User: Here is the target, a Nudix hydrolase domain-containing protein from Campylobacterales: MASLVKAYGIVPYYVKGDDIKILLCKSVASKDRWGCLKGTKTRNETAYECAKREFFEESSISVDVALFEEYFEQLNDDKDVGVWLVNFKNIENIEKYFINDTLKEQYLSWENSKVKFFSLNNLPKIKKKQQDLINEIKDFLKSKNLHH

And here is the starting binder, a nanobody: QVQLVESGGGSVQAGGSLRLSCAASGYTSSITSLGWFRQAPGKEREGVAALNIRKGRTYYADSVKGRFTVSLDNAKNTVYLQMNSLKPEDTALYYCAARDIVLDPNGKPVIETYWGQGTQVTVSA

Computed backbone of the complex, before any changes:
């Protein structure tokens, strides 16, 4: 029986006009690649609880699991990554956490150097083990046409 | 609440070493990270080194990598910053900080940051 490391997280998005933006982080250890806010699941929690906990620890934002939407994953040799989309349009007072689409420093976990929303049309360099995952999310959000 | 007390600051010539200590007391079981920040006169406070306790990971600013080491003594609830090969640019007021999960008055979890009073490090040419 193979032991597999699993990490879970949340990818927040919002729509502004014709633009769709997703929230990504750049860790202190990474020089130029961005990824999802996520972390390794512990034995005593569900995947949903892990995603919520990791997102809270990294952003200071608590997201009700009831707001989790579509699930996406990328299977890798050493660690699988799974994330849920969350529409931040429906979260009251979310703007207090951000300035210019960037998480304010006071809410930022010290393992990350920056947490920021990016337009799907101008995504940064993505960590290789999450590139396919982010591509699927981009295609899904664009095809869903969430704004009418 | 968490109280943080720094010690070990002082004056040293360039190339020297210092070890800073930060003793954490109070309700420490919910602390998620401990870290060191510094602020030179006229500059913004910047992160120097941090330890995520739950994950067991350490993080360093590029300007101090290879020279500074953060560590934790769980038995003493004390985080250390070993500073080697010190440069005049390292002169600053050094703060210990902790990220802690606390309950607001409504019983909901929030993350709070607690700061020490700081300890001065002065590196002469």
């Amino acid at each position: 029986m193979a032991s597999l490391v699993k990490a879970y997280g949340i990818v927040p998005y919002y729509v502004k006009g014709d633009d769709i933006k997703i929230l990504l982080c750049k860790s202190v250890a990474s020089k130029d690649r961005w990824g999802c806010l996520k972390g390794t699941k512990t034995r005593n929690e569900t995947a949903y609880e892990c995603a919520k906990r990791e997102f809270f620890e990294e952003s200071s934002i608590s997201v009700d699991v009831a707001l989790f939407e579509e699930y996406f994953e990328q299977l890798n040799d050493d660690k699988d990554v799974g994330v849920w989309l969350v529409n931040f349009k429906n979260i009251e007072n979310i703007e207090k956490y951000f300035i210019n689409d960037t998480l304010k420093e006071q809410y930022l976990s010290w393992e990350n150097s920056k947490v920021k929303f990016f337009s799907l049309n101008n995504l940064p360099k993505i960590k290789k083990k999450q590139q396919d995952l982010i591509n699927e999310i981009k295609d899904f959000l664009k095809s869903k046409n969430l704004h009418h | 609440q968490v109280q943080l007390v720094e010690s070990g600051g002082g004056s040293v010539q360039a190339g020297g070493s210092l070890r800073l200590s930060c003793a954490a007391s109070g309700y420490t079981s919910s602390i998620t990270s401990l870290g060191w920040f510094r602020q030179a006169p006229g500059k913004e406070r910047e992160g120097v080194a941090a330890l995520n306790i739950r994950k067991g990971r350490t993080y360093y600013a590029d300007s101090v990598k290879g020279r500074f080491t953060v560590s934790l003594d769980n038995a003493k609830n004390t985080v250390y910053l070993q500073m080697n090969s010190l440069k005049p640019e390292d002169t600053a007021l050094y703060y210990c900080a902790a990220r802690d999960i606390v309950l607001d008055p409504n019983g909901k979890p929030v993350i709070e940051t607690y700061w020490g009073q700081g300890t001065q490090v002065t590196v002469s040419a």

Where do they meet?

Advisor: The site combines the target's helical residues around F56, E57 and Q106 with loop residues such as V28, W110 and E111. The binder's S33, F37, A50, A97 and R99 surround target W110, its CDR2 lysine and arginine, K55 and R54, face glutamates, and its CDR3 isoleucines, I101 and I111, cover target F56.

Numbering is sequential along each chain, without an antibody scheme. All structures and binding effects here are computed, not measured. Each candidate's mutations are made in the template, the best binder so far.

User: My colleague thinks S29G+V110I binds more poorly than the template. Is that true?

Advisor: No, predicted binding is comparable, so the template stays. Binder position 29 makes no lasting contact either way, and position 110 only grazes target F56 as valine or isoleucine. Binder R54 adds contact with target E57, to no evident benefit.

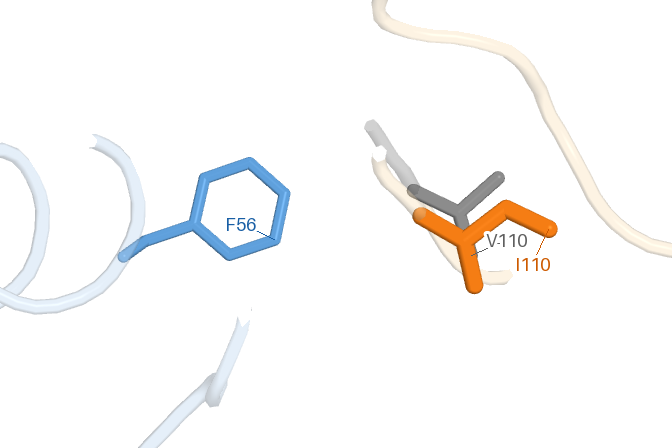
V110I beside target F56, with the old side chain in gray, the new one in orange and the target's residues in blue. These views use one predicted model apiece and draw its polar contacts as dashes; only those that persist from model to model count as bonds in the text.

User: Does S29P+V110I+I111P improve the fit?

Advisor: No, predicted binding worsens sharply, and no reliable pose emerges. Binder I111 normally rests against target F56 and E57. Since V110I is tolerated in the previous candidate, suspicion falls on the prolines, which restrict the backbone and could distort their loops.

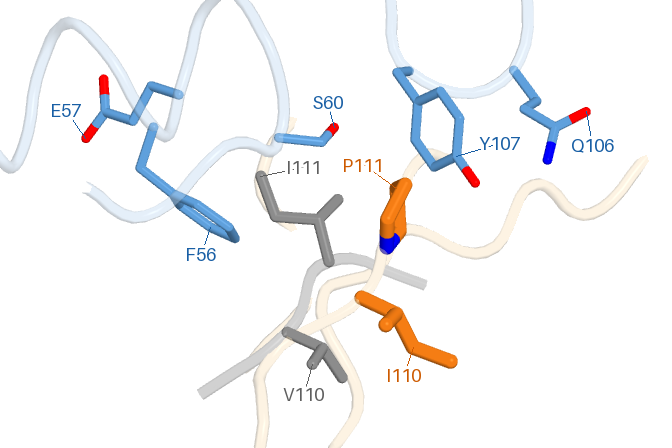
I111P and V110I near target F56, E57 and S60.

User: How does G35S+N52P+Y59F change binding?

Advisor: It erodes predicted binding severely, leaving the pose uncertain. In the template, binder N52 hydrogen-bonds to target E111, Y59 lies against target V28 and E111, and G35 skims target W110. Proline cannot donate that hydrogen bond, and serine may crowd the tryptophan, but their effects cannot be separated.

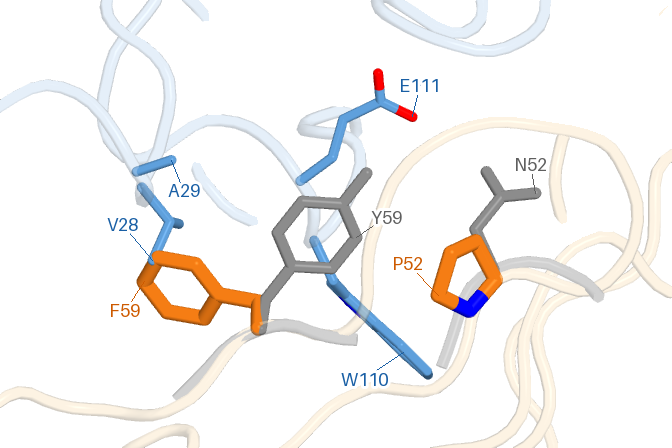
Y59F and N52P, overlaid on the template's pose, near target V28, W110 and E111.

User: Is K55S+Y59K+R99V a weaker binder than the template?

Advisor: Yes, it is predicted to be far weaker, with no dependable pose. Binder K55 forms salt bridges with target E54, E58 and E111, while R99 hydrogen-bonds to the backbone of target E57 and leans on S109 and W110. Serine and valine lack the charge and reach for those roles, and the ring of binder Y59 goes too.

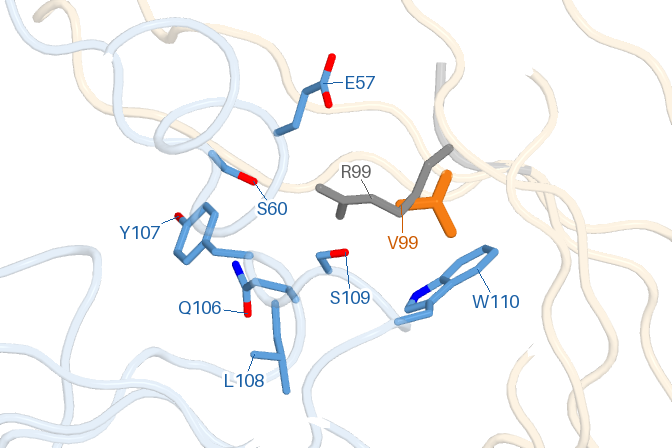
R99V, overlaid on the template's pose, near target E57, S109 and W110.

User: Does K55R+A98G+P109R make the surfaces more complementary?

Advisor: No, modelled binding worsens. Binder R55 keeps the salt bridges to target E54 and E111 but trades E58 for E57. Binder R109 makes fuller contact with target F56 than proline does, and position 98 stays marginal to target W110. The contacts don't clearly explain the loss, though glycine might loosen CDR3.

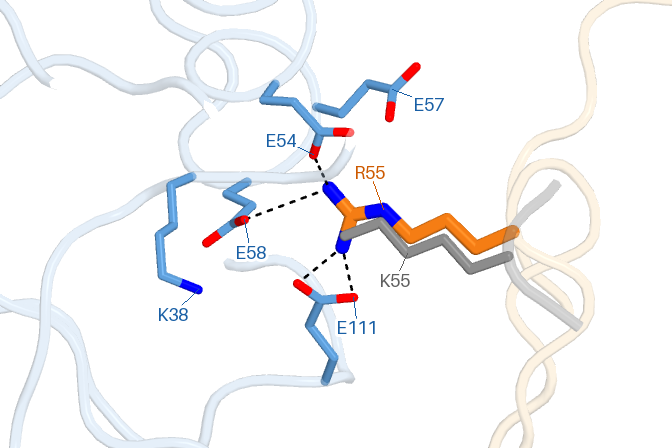
K55R among target E54, E57, E58 and E111.

User: Briefly, what does L34T+R54G+Y59R do?

Advisor: It weakens predicted binding. Glycine at binder 54 gives up the salt bridges to target E54 and E57, although it also removes a positive charge near target R53. Binder R59 still touches target V28 but loses the tyrosine's contact with E111, while position 34 remains peripheral. Either loss could contribute.

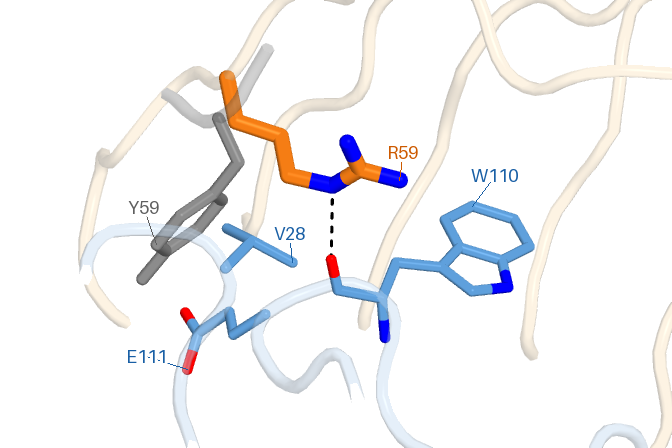
Y59R near target V28, W110 and E111.

User: Would my colleague be right to expect poorer binding from G35E+Y59D+I111Q?

Advisor: Yes, the prediction is much poorer, and the binder has no well-defined placement. Binder E35 would put a charge beside target W110, D59 would face the like charge of target E111, and Q111 would offer a polar group to target F56. Each is a plausible mismatch.

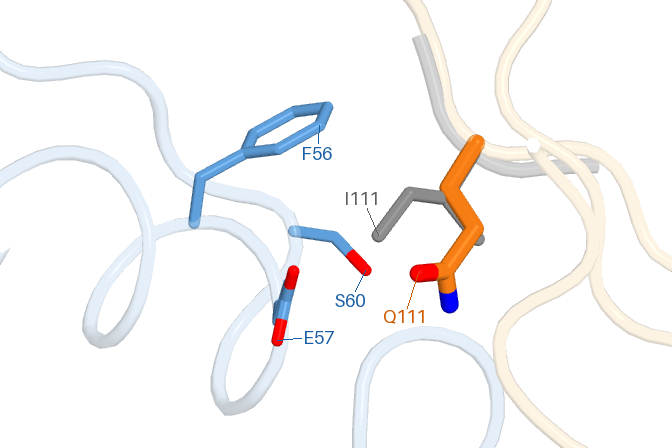
I111Q, overlaid on the template's pose, near target F56, E57 and S60.

User: Does S33Y+G35M give a better fit?

Advisor: No, computed binding drops steeply and the pose becomes unreliable. Binder S33 touches target W110, with G35 just at its edge. Both replacements are far bulkier, so they may fill space the tryptophan needs.

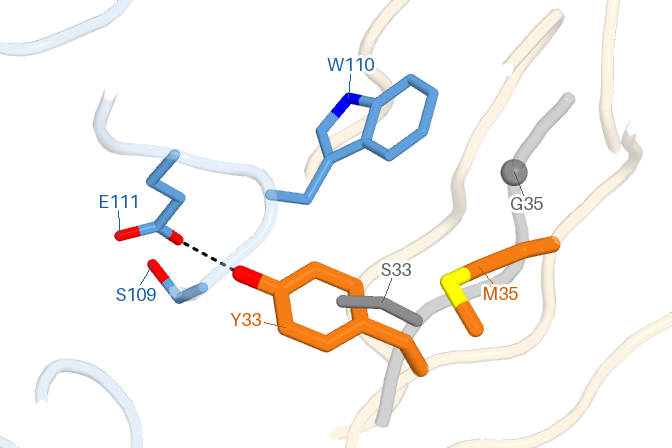
S33Y and G35M near target S109, W110 and E111.

User: What is the effect of A50E+A98V+T113Y?

Advisor: Predicted binding suffers greatly, with no trustworthy pose. Binder A50 sits against target W110, which A98 and T113 only brush. A charge next to that ring, or added bulk around it, could be responsible.

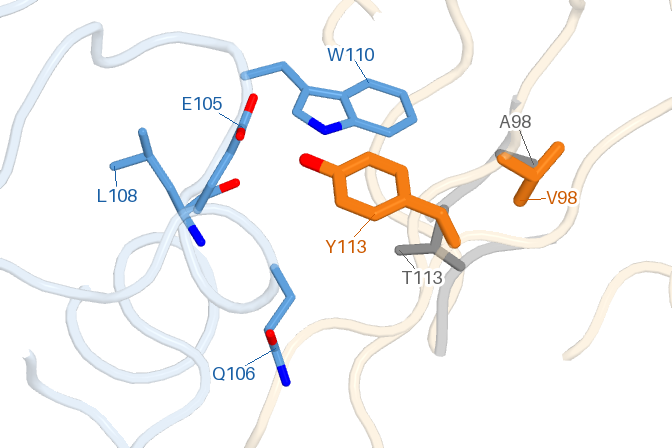
T113Y and A98V, overlaid on the template's pose, near target Q106, L108 and W110.

User: Is it true that R54S+Y59F+I111Y binds less well than the template?

Advisor: Yes, according to the prediction. Binder S54 loses the arginine's salt bridges, F59 keeps target E111 but leaves V28, and K55 swaps its bridge to target E111 for one to E57. Binder Y111 retains target F56 and E57 and reaches S60, apparently without making up the difference.

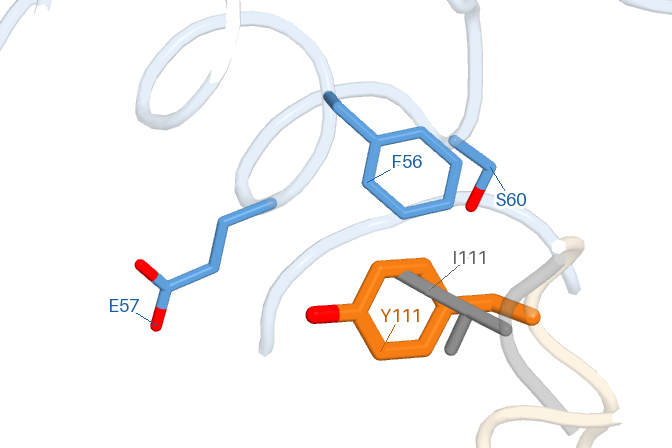
I111Y near target F56, E57 and S60.

User: Does G35N+A50D+R99Q improve complementarity?

Advisor: No, expected binding is far worse, and no convincing pose is found. All these binder positions border target W110. The mutations put polar groups where glycine and alanine leave room for its ring, and glutamine may be too short to copy R99's hydrogen bond to the target E57 backbone.

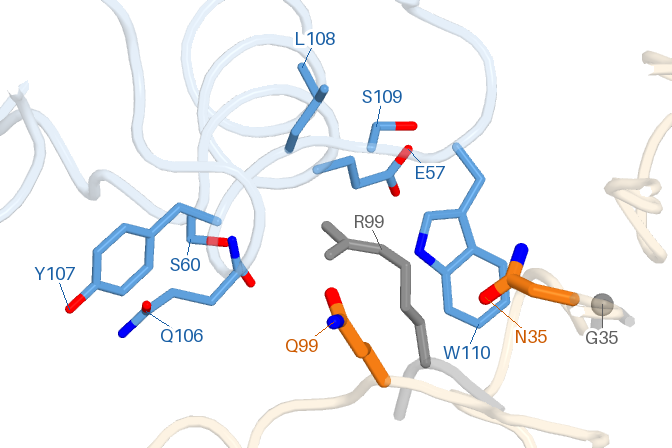
R99Q and G35N, overlaid on the template's pose, near target E57, S109 and W110.

User: How does L34Y+N52I+K108R affect binding?

Advisor: It boosts predicted binding greatly, and this candidate becomes the template. Binder I52 replaces a hydrogen bond to target E111 with close packing against it. Binder Y34 still only skims target W110, and position 108 stays clear of the target.

Elsewhere, binder Y59 gains contact with target A29, P109 with target F56 and R54 with target R53, while S33 eases away from target W110. This suggests the binder settles more snugly overall, though no single mutation can take the credit.

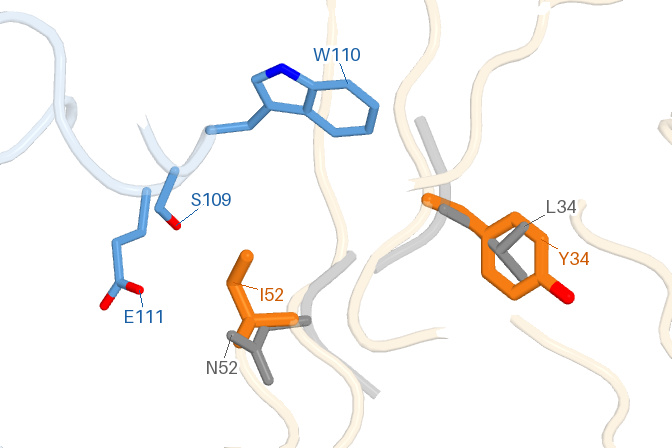
N52I and L34Y near target S109, W110 and E111.

User: My colleague suspects P105S+P109E+T113I binds more poorly than this template. Do you agree?

Advisor: No, it is predicted to bind more strongly, and all three mutations carry forward. Binder T113 by now rests on target W110, and isoleucine keeps that contact while adding target Q106. Its larger nonpolar surface may help, but it is not tested alone. Binder E109 touches target F56 as proline does, and position 105 stays off the interface.

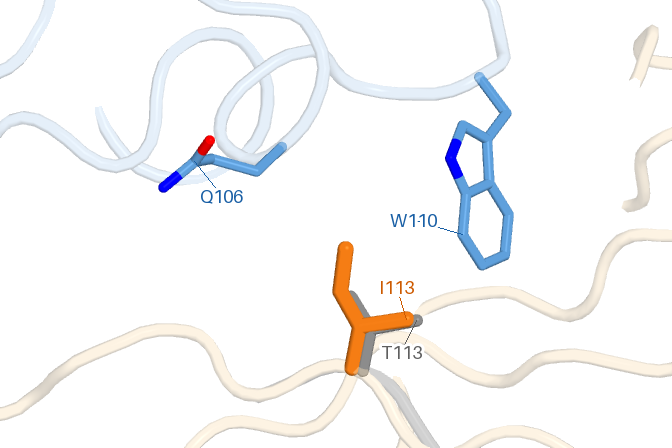
T113I beside target Q106 and W110.

User: Does Y59E+I101V+I113S fit the target better?

Advisor: No, modelled binding is much worse. Binder E59 keeps target V28 but loses A29 and E111. Binder S113 leaves target Q106 and only grazes W110, while V101 still meets target F56. New contacts to target E111 from binder K55 and R57, the latter a salt bridge, seem unable to offset the lost packing.

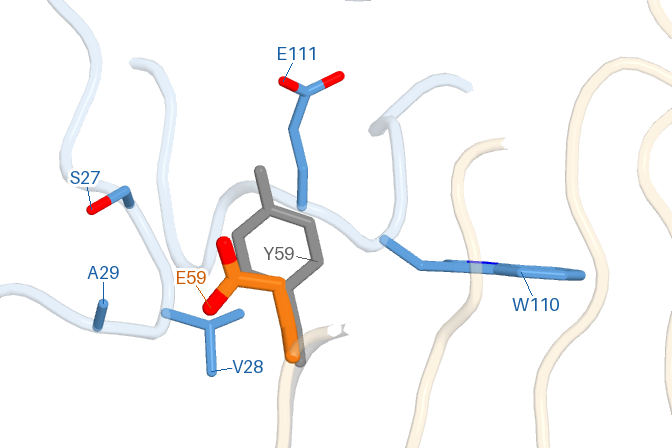
Y59E near target V28, A29 and E111.

User: How does G35I+I113L alter binding?

Advisor: It erodes predicted binding heavily. Binder I35 now presses on target W110, but A97, R99 and position 113 all lose their contact with that ring. Binder L113 only brushes target Q106, and E109 leaves target F56. Bulk at 35 may push the tryptophan away from its other partners, though leucine's different branching could also matter.

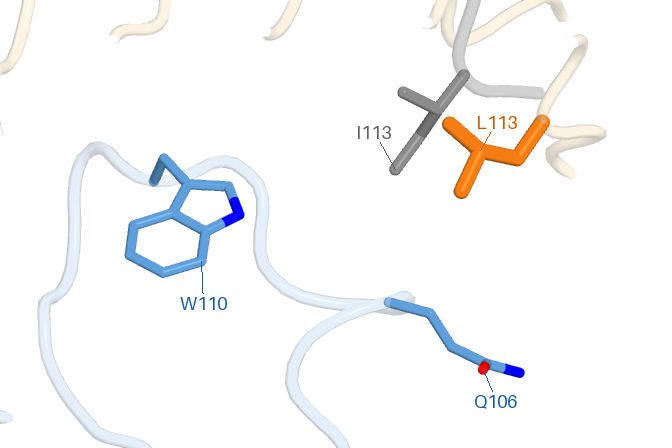
I113L near target Q106 and W110.

User: Is T32L+D100A a poorer binder than the template?

Advisor: No, its predicted binding is stronger, so it becomes the template. Binder T32 has no persistent contact, whereas leucine reaches target E57, perhaps lying along the nonpolar stem of the glutamate. Binder position 100 contacts nothing steadily either way, but removing its negative charge could suit this acidic site.

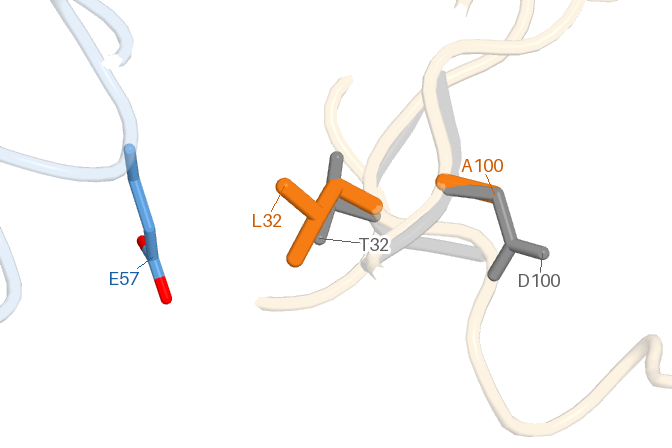
T32L and D100A, shown with target E57.

User: Does S33A+R54S improve the interface?

Advisor: No, predicted binding is essentially unchanged, and the template stays. Binder A33 sits closer against target W110 than serine does, and K55 adds packing with target E111. Binder S54 exchanges the salt bridge to target E57 for a hydrogen bond, and sheds both the contact and the like-charge pairing with target R53. These changes may cancel, so arginine at 54 looks replaceable in this setting.

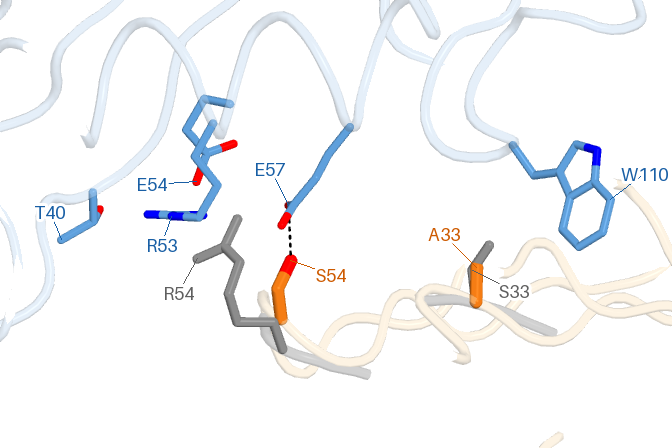
R54S and S33A near target R53, E57 and W110.

User: Which design comes out best overall?

Advisor: The one carrying T32L+L34Y+N52I+D100A+P105S+K108R+P109E+T113I. It is predicted to bind far better than the starting nanobody, with a confidently modelled interface.

Its sequence is: QVQLVESGGGSVQAGGSLRLSCAASGYTSSILSYGWFRQAPGKEREGVAALIIRKGRTYYADSVKGRFTVSLDNAKNTVYLQMNSLKPEDTALYYCAARAIVLDSNGREVIEIYWGQGTQVTVSA

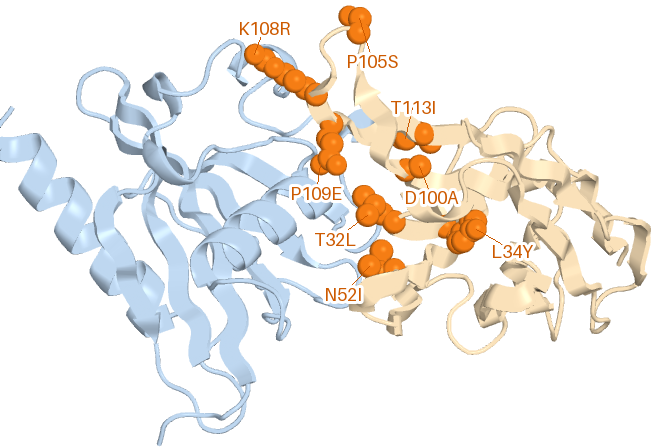
The final complex, with the target in pale blue, the binder in pale orange and the side chains that differ from the start as orange spheres.

User: So what does this target want from a binder?

Advisor: The predictions favor a roomy, largely nonpolar pocket for target W110, made of binder F37, small A50 and A97, and I113, which also reaches target Q106. Binder R99 lines that pocket and hydrogen-bonds to target S60 and the backbone of E57 and Y107.

Around it, they favor hydrophobic side chains: binder I101 and I111 on target F56, L32 on target E57, I52 on target E111, and Y59 across target V28, A29 and E111. Binder K55 supplies the positive charge for target E54, E58 and E111, while R54 appears more negotiable.

They disfavor replacing binder G35, Y59 or R99, putting an acid at 50, adding bulk at 33, or introducing proline at 52 or 111. Serine, leucine and tyrosine at 113 also appear only in poorly predicted candidates. Because every candidate combines mutations, these preferences for individual positions remain inferences.